Scientist: The target is a cyclophilin-like domain-containing protein from Sutterella, possibly just one domain of it.

Target: MKRMVAAAAAAGIAAVSGAAGAETISMTIGAKTFDVEMNGTEAAANLVKRLPLSQPFENFGKLERITYLKPALDTGKDALTASPKRGDLAYYIPWGNLCVFLIGGNAPSDDLVILGHMEEEALVALEKSGTSRVELRQKK

Starting minibinder: GIISIRANASPKQKRKALQYLLEEEGVSVEVIYALRGLLAKAYIEADDGEIVAIPQEKDGDTYTVSYALLTEEEVAELSEDDLFIFLDEEDEQ

Here is the predicted structure of the unmutated complex.
Amino acid sequence: MKRMVAAAAAAGIAAVSGAAGAETISMTIGAKTFDVEMNGTEAAANLVKRLPLSQPFENFGKLERITYLKPALDTGKDALTASPKRGDLAYYIPWGNLCVFLIGGNAPSDDLVILGHMEEEALVALEKSGTSRVELRQKK
Amino acid sequence: GIISIRANASPKQKRKALQYLLEEEGVSVEVIYALRGLLAKAYIEADDGEIVAIPQEKDGDTYTVSYALLTEEEVAELSEDDLFIFLDEEDEQ
Repeated sequence: MKRMVAAAAAAGIAAVSGAAGAETISMTIGAKTFDVEMNGTEAAANLVKRLPLSQPFENFGKLERITYLKPALDTGKDALTASPKRGDLAYYIPWGNLCVFLIGGNAPSDDLVILGHMEEEALVALEKSGTSRVELRQKK
Repeated sequence: GIISIRANASPKQKRKALQYLLEEEGVSVEVIYALRGLLAKAYIEADDGEIVAIPQEKDGDTYTVSYALLTEEEVAELSEDDLFIFLDEEDEQ
């Protein structure tokens, strides 16, 4: 064996509060359309510029629904250590994926950017649909 | 069990490996997310062709997360009694 690495977890909580310039986009799952409230991050704005987007959002167990972006989303230099909550829309830089968190709590990550948040009805729809095509569009 | 995956495997392959650990081996959510971070670090640090081996090790109710970077020859020396899930196939597109 060349190397052995033991993992250590560091606790950290970062919250995004008081964000200005929030924008709402829509998410369509099957026949239903829901609002997603985007925050004012550079990453969120750059995602909005790439809409519409229609592609499969795949299950990551019961933890997340995820879809890979090609090319990668430009997040500037705003990588955050975050403990995402149920309903957060985020971007995980190392894998290049959007993700919707279906569970909340203590899942810290050093390379996660929170982009926005959606309400319980959308989350229930994502959980019931499983891996399926989801459309994101700018609202007018 | 033990997961063996190439350090340069795709994000989908890495997700599937972690999903297996979560769903079939009962690894906690906190450990799954720690492993995701370790796989990202291994991707940056590994030489071409190196394989990440993630042994399962429990101490009571505590799961200790570790990994090793191995060559293909080193993986071939492991016995079949070790549980490997080797995700070498290309991503579904």

Where is the site?

Colleague: Two binder helices cover the target's F60, L63, Y92, P94 and W95, near its acidic E58 and E64. These structures, and every change in binding, are computed rather than measured.

Scientist: I'll name binder residues as mutations and target residues as their partners. Take G37→D, T64→I and V65→Y. G37 grazes Y92, V65 grazes V5 and A6, and T64 has no steady partner. Would they compromise the hold?

Colleague: Unlikely; the predicted hold stays about the same, so the parent stays. The pose shifts, and D37 hydrogen-bonds to Y92 and S109, but binder R36 loses its salt bridge with E64. Those changes may cancel.

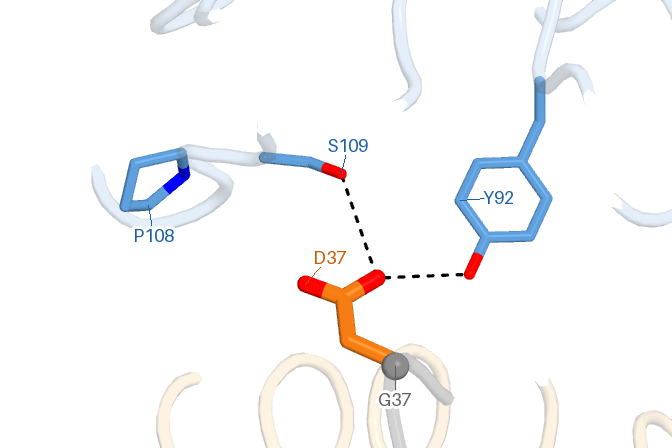
G37→D near target Y92, P108 and S109, with the old side chain gray, the new orange and the target blue. The close-ups each come from a single predicted structure, whose polar contacts are dashed; the text goes by what most predictions agree on, which may be fewer bonds.

Scientist: Should I order P11→M, K12→S and E50→D? P11 rests on W95, K12 salt-bridges E58, and E50 has no steady contact.

Colleague: No; predicted binding drops. M11 packs on Y68 and W95, but the K12 salt bridge goes, as does binder R15's hydrogen bond to Y68. The polar losses may outweigh the added packing.

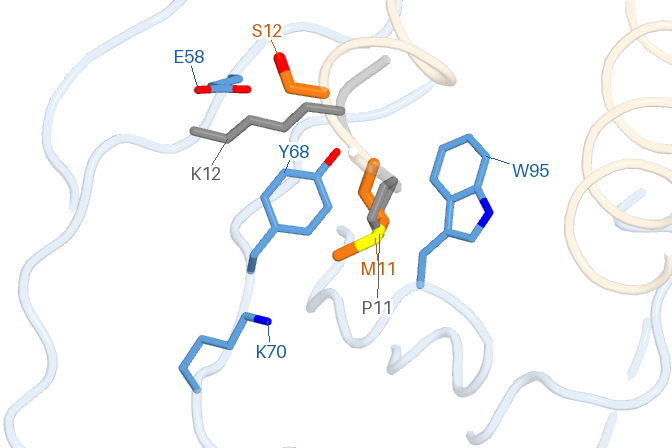
P11→M and K12→S near target E58, Y68 and W95.

Scientist: How do A34→E, L38→I and V65→Y alter the interaction? Only V65 touches the target, faintly.

Colleague: The modelled interaction is enhanced, and this becomes the parent. None of the new side chains makes steady contact, so the contacts don't explain the gain.

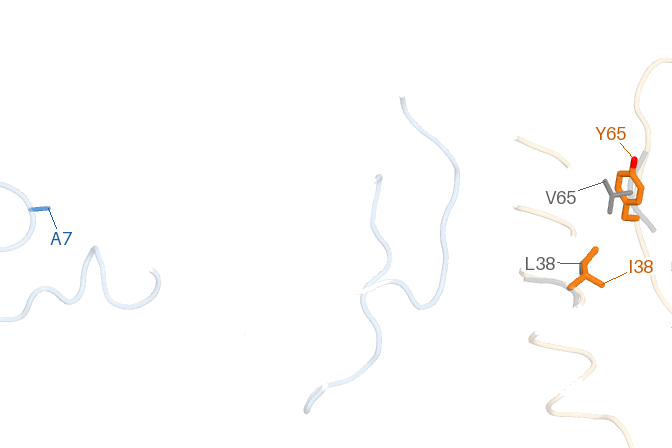
V65→Y and L38→I, with target A7.

Scientist: Would K14→I, R15→Q and L18→Y beat that parent? K14 lies on W95, and L18 on F60 and W95. R15 salt-bridges E58, hydrogen-bonds to Y68 and the N59 backbone, and packs against F60, I66 and W95.

Colleague: It is predicted to fall far short, with no reliable placement. Glutamine lacks arginine's charge and reach, and tyrosine may crowd the aromatic rings.

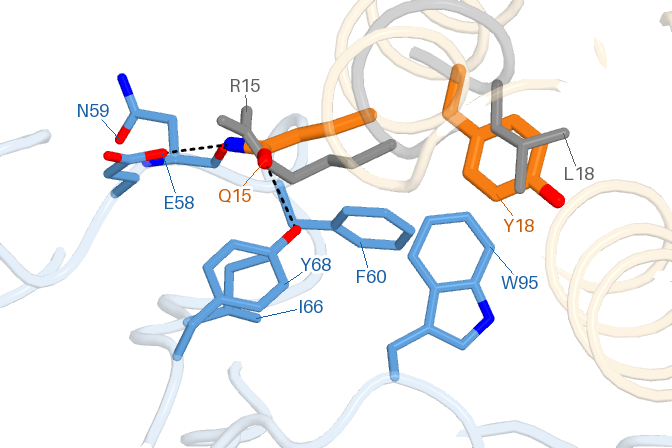
R15→Q and L18→Y near target E58, F60 and W95.

Scientist: Is binding gained or reduced with E23→P, R36→Q and G37→K? E23 brushes G61, and G37 brushes Y92. In this parent, R36 salt-bridges E64, hydrogen-bonds to S109, and packs against Y92 and W95.

Colleague: Greatly reduced in the prediction, which settles on no clear arrangement. Glutamine cannot supply the salt bridge, and proline may disturb the first helix.

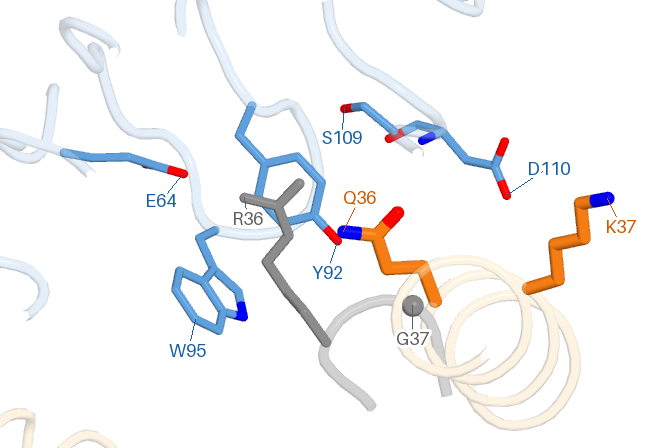
R36→Q and G37→K, overlaid on the parent's pose, near target E64, Y92 and W95.

Scientist: Does it bind better with K14→M, Y33→R and A40→G? K14 contacts W95, A40 contacts P94, and Y33 lies against L63 and E64, hydrogen-bonding to the latter.

Colleague: No, predicted binding is much worse. M14 keeps W95, but R33 turns to N106 and the I103 backbone, and G40 hardly reaches P94. Despite new contacts elsewhere, losing the ring and methyl packing probably hurts.

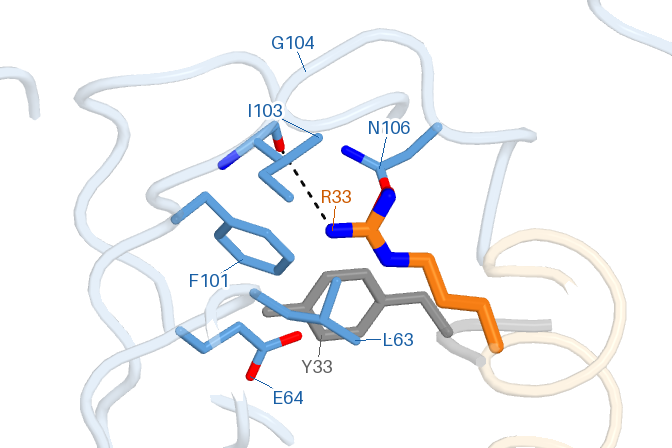
Y33→R near target L63, I103 and N106, with the parent overlaid on the new pose.

Scientist: Would K14→F, Y33→M and R36→F compromise the hold? They replace contacts with W95, L63 and E64, among others.

Colleague: Yes, severely, by prediction, and the docking becomes uncertain. Neither methionine nor phenylalanine can replace the polar bonds to E64, which may be why.

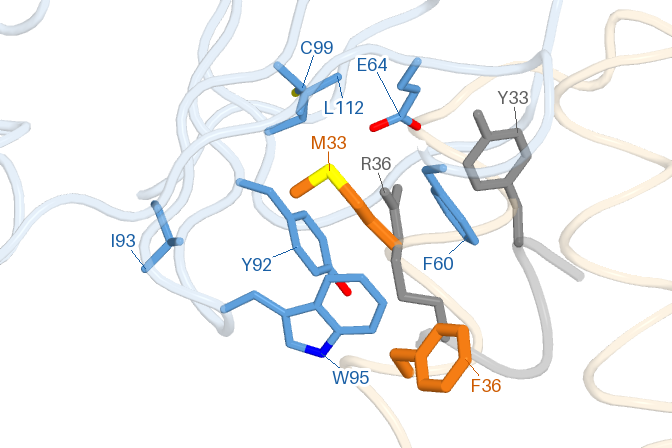
Y33→M and R36→F, overlaid on the parent's pose, near target E64, Y92 and W95.

Scientist: I'm considering K12→R, R15→K and Y33→Q. The first two old residues pair with E58, and Y33 with L63 and E64. Better or worse?

Colleague: Far worse, as modelled. R12 and K15 both still salt-bridge E58, but K15 lacks the Y68 hydrogen bond, and Q33 leaves L63 and E64 for N106. Preserving charge seems insufficient when those contacts go.

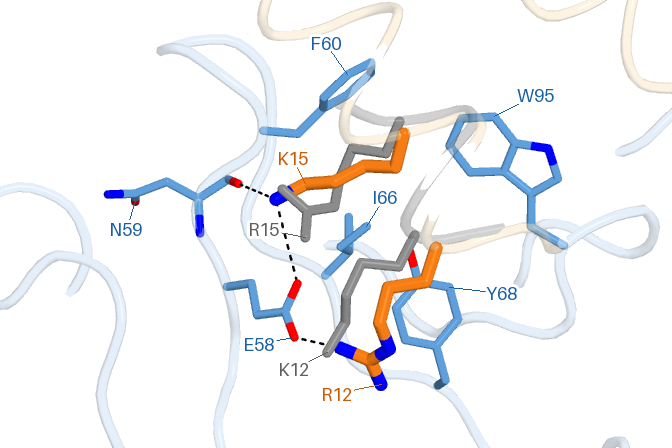
R15→K and K12→R near target E58, F60 and Y68.

Scientist: What do K14→Q, I32→R and R36→N do? K14 sits on W95, I32 skims F60 and L63, and R36 pairs with E64.

Colleague: The computed interaction is sharply diminished, with no trustworthy pose. Asparagine is short and neutral, while R32 may put charge against a hydrophobic patch.

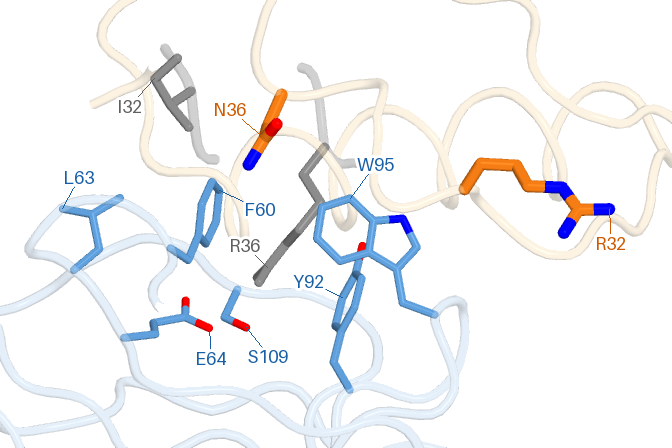
R36→N and I32→R, overlaid on the parent's pose, near target F60, L63 and E64.

Scientist: If R15→I, L18→Y and L22→I were built, would that variant win? R15 pairs with E58, L18 covers F60 and W95, and L22 touches L63.

Colleague: It is expected to lose badly, and its position is unresolved. Isoleucine cannot make R15's polar bonds, and branching near the backbone suits helices less well.

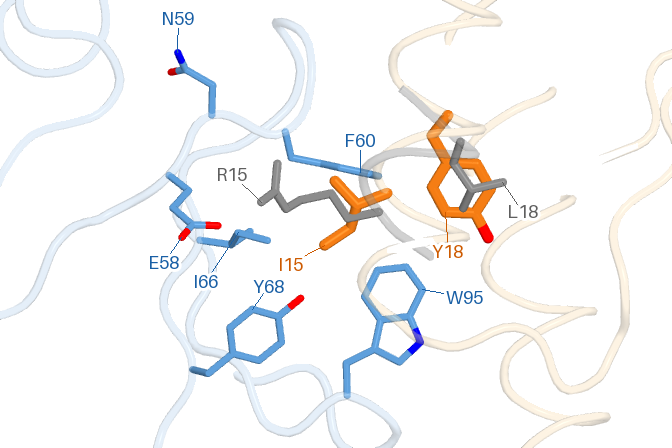
R15→I and L18→Y near target E58, F60 and W95.

Scientist: Gained or reduced with R15→L, L22→I and R36→L? The arginines pair with E58 and E64, and L22 meets L63.

Colleague: Predicted binding is heavily reduced, without a dependable complex. Leucine suits helices, but probably leaves both target glutamates short of a partner.

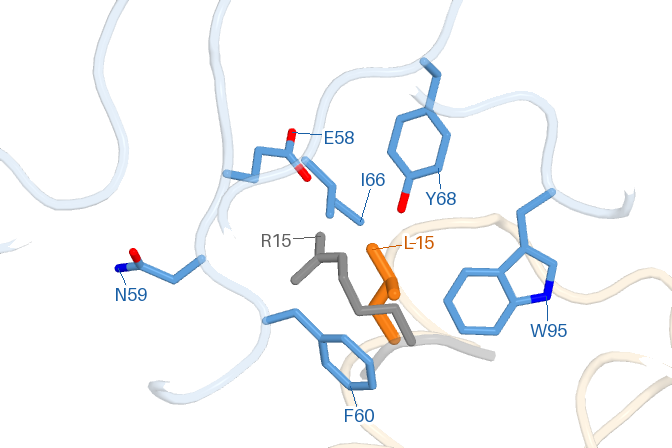
R15→L, overlaid on the parent's pose, near target E58, F60 and Y68.

Scientist: Is binding better with K12→L, R15→A and E23→K? K12 and R15 share E58, while E23 just reaches G61.

Colleague: No, much worse in the model, with no convincing fit. Both salt-bridge partners of E58 are removed, and alanine likely leaves a gap beside F60 and W95.

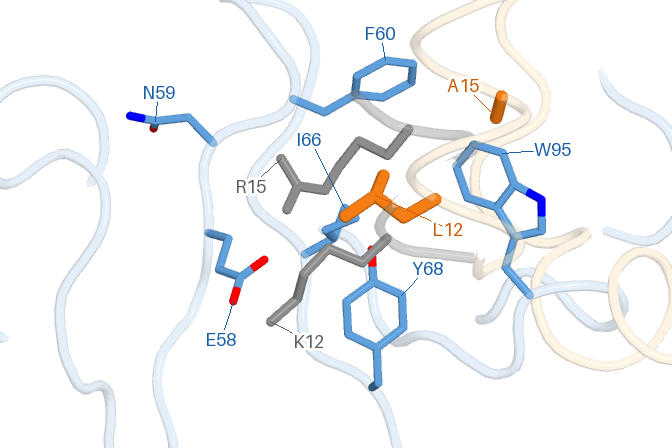
R15→A and K12→L, overlaid on the parent's pose, near target E58, F60 and W95.

Scientist: Would K12→V, V29→Y and R36→W weaken the hold? The old residues meet E58, L63 and E64, respectively.

Colleague: Yes, the predicted loss is large and the orientation unclear. Two positive charges go, and the bulky rings may not fit.

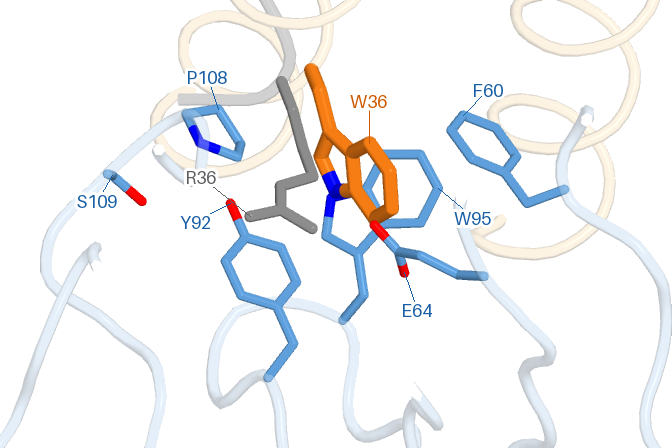
R36→W near target E64, Y92 and W95.

Scientist: Is K14→Q, Q19→E and D47→E worth ordering? K14 packs on W95, Q19 touches F60 and G61 and hydrogen-bonds to G61's backbone, and D47 has no steady partner.

Colleague: Yes; predicted binding improves, making this the parent. Q14 keeps the W95 packing and adds a hydrogen bond to it, while E19 retains only F60 and E47 makes no steady contact. The new bond may help, though no variant isolates it.

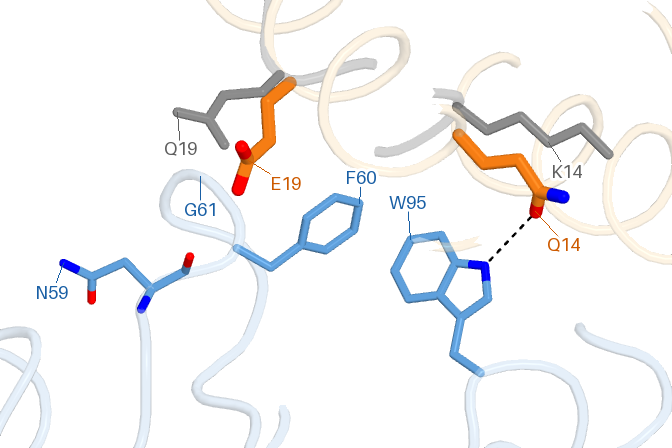
Q19→E and K14→Q near target F60, G61 and W95, with the previous parent overlaid on the new pose.

Scientist: How do Q14→K, Y33→R and E34→K affect things? Q14 bonds to W95, and E34 has no steady contact. Y33 hydrogen-bonds to E64 and now packs on F101 and A107 as well as L63 and E64.

Colleague: The predicted interaction is greatly diminished, and the pose shifts. K14 loses the hydrogen bond. R33 salt-bridges E64, keeps F101 and bonds to the I103 and G104 backbones, but gives up L63 and A107. Extra polar bonds apparently don't make up for the losses.

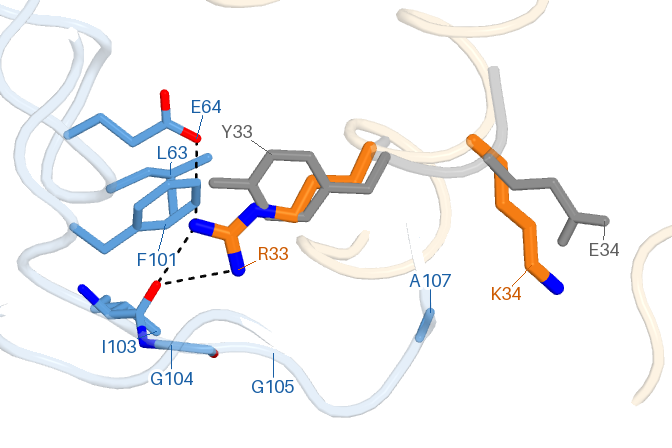
Y33→R and E34→K near target L63, E64 and F101.

Scientist: Would R15→G, E19→L and E30→M beat the parent? R15 spans E58 to W95, E19 touches F60, and E30 has no steady partner.

Colleague: It is predicted to trail by far, with no credible docking. Glycine removes all of R15's side-chain contacts and may loosen the helix.

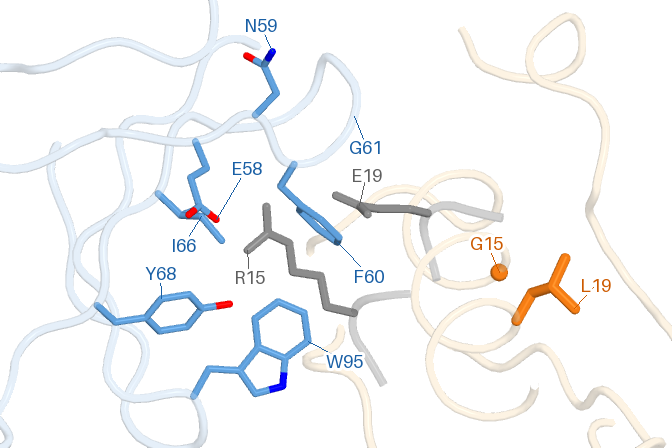
R15→G and E19→L, overlaid on the parent's pose, near target E58, F60 and G61.

Scientist: Which design is best overall?

Colleague: The one carrying A34→E, L38→I, V65→Y, K14→Q, Q19→E and D47→E. Its interface is modelled confidently, and its predicted binding is far better than the start's.

Final design: GIISIRANASPKQQRKALEYLLEEEGVSVEVIYELRGILAKAYIEAEDGEIVAIPQEKDGDTYTYSYALLTEEEVAELSEDDLFIFLDEEDEQ

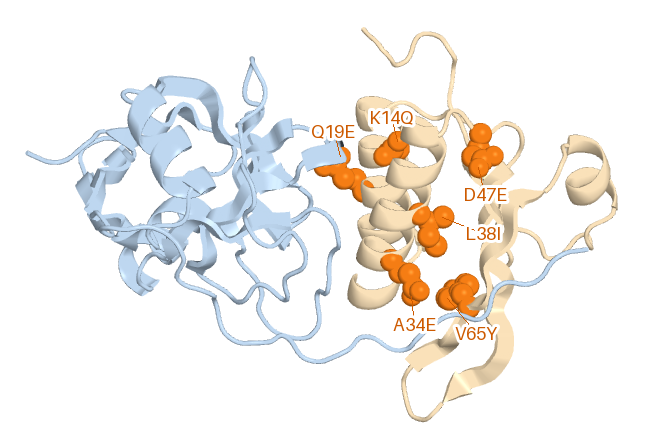
The final complex, with target pale blue, binder pale orange and side chains that differ from the start as orange spheres.

Scientist: So what does this target want?

Colleague: The predictions favor binder arginines at 15 and 36, which pair with target E58 and E64 while packing against aromatic rings. They favor tyrosine at 33, combining ring packing with a hydrogen bond to E64, and perhaps glutamine at 14, beside target W95. Binder P11, L18, L22, V29 and A40 supply compact nonpolar contacts with target W95, F60, L63 and P94.

Mutations always came in groups, so individual effects are inferred. Still, the predictions argue against added bulk at binder 18 or 29, and most consistently against replacing R15, R36 or Y33, even swapping R15 for lysine.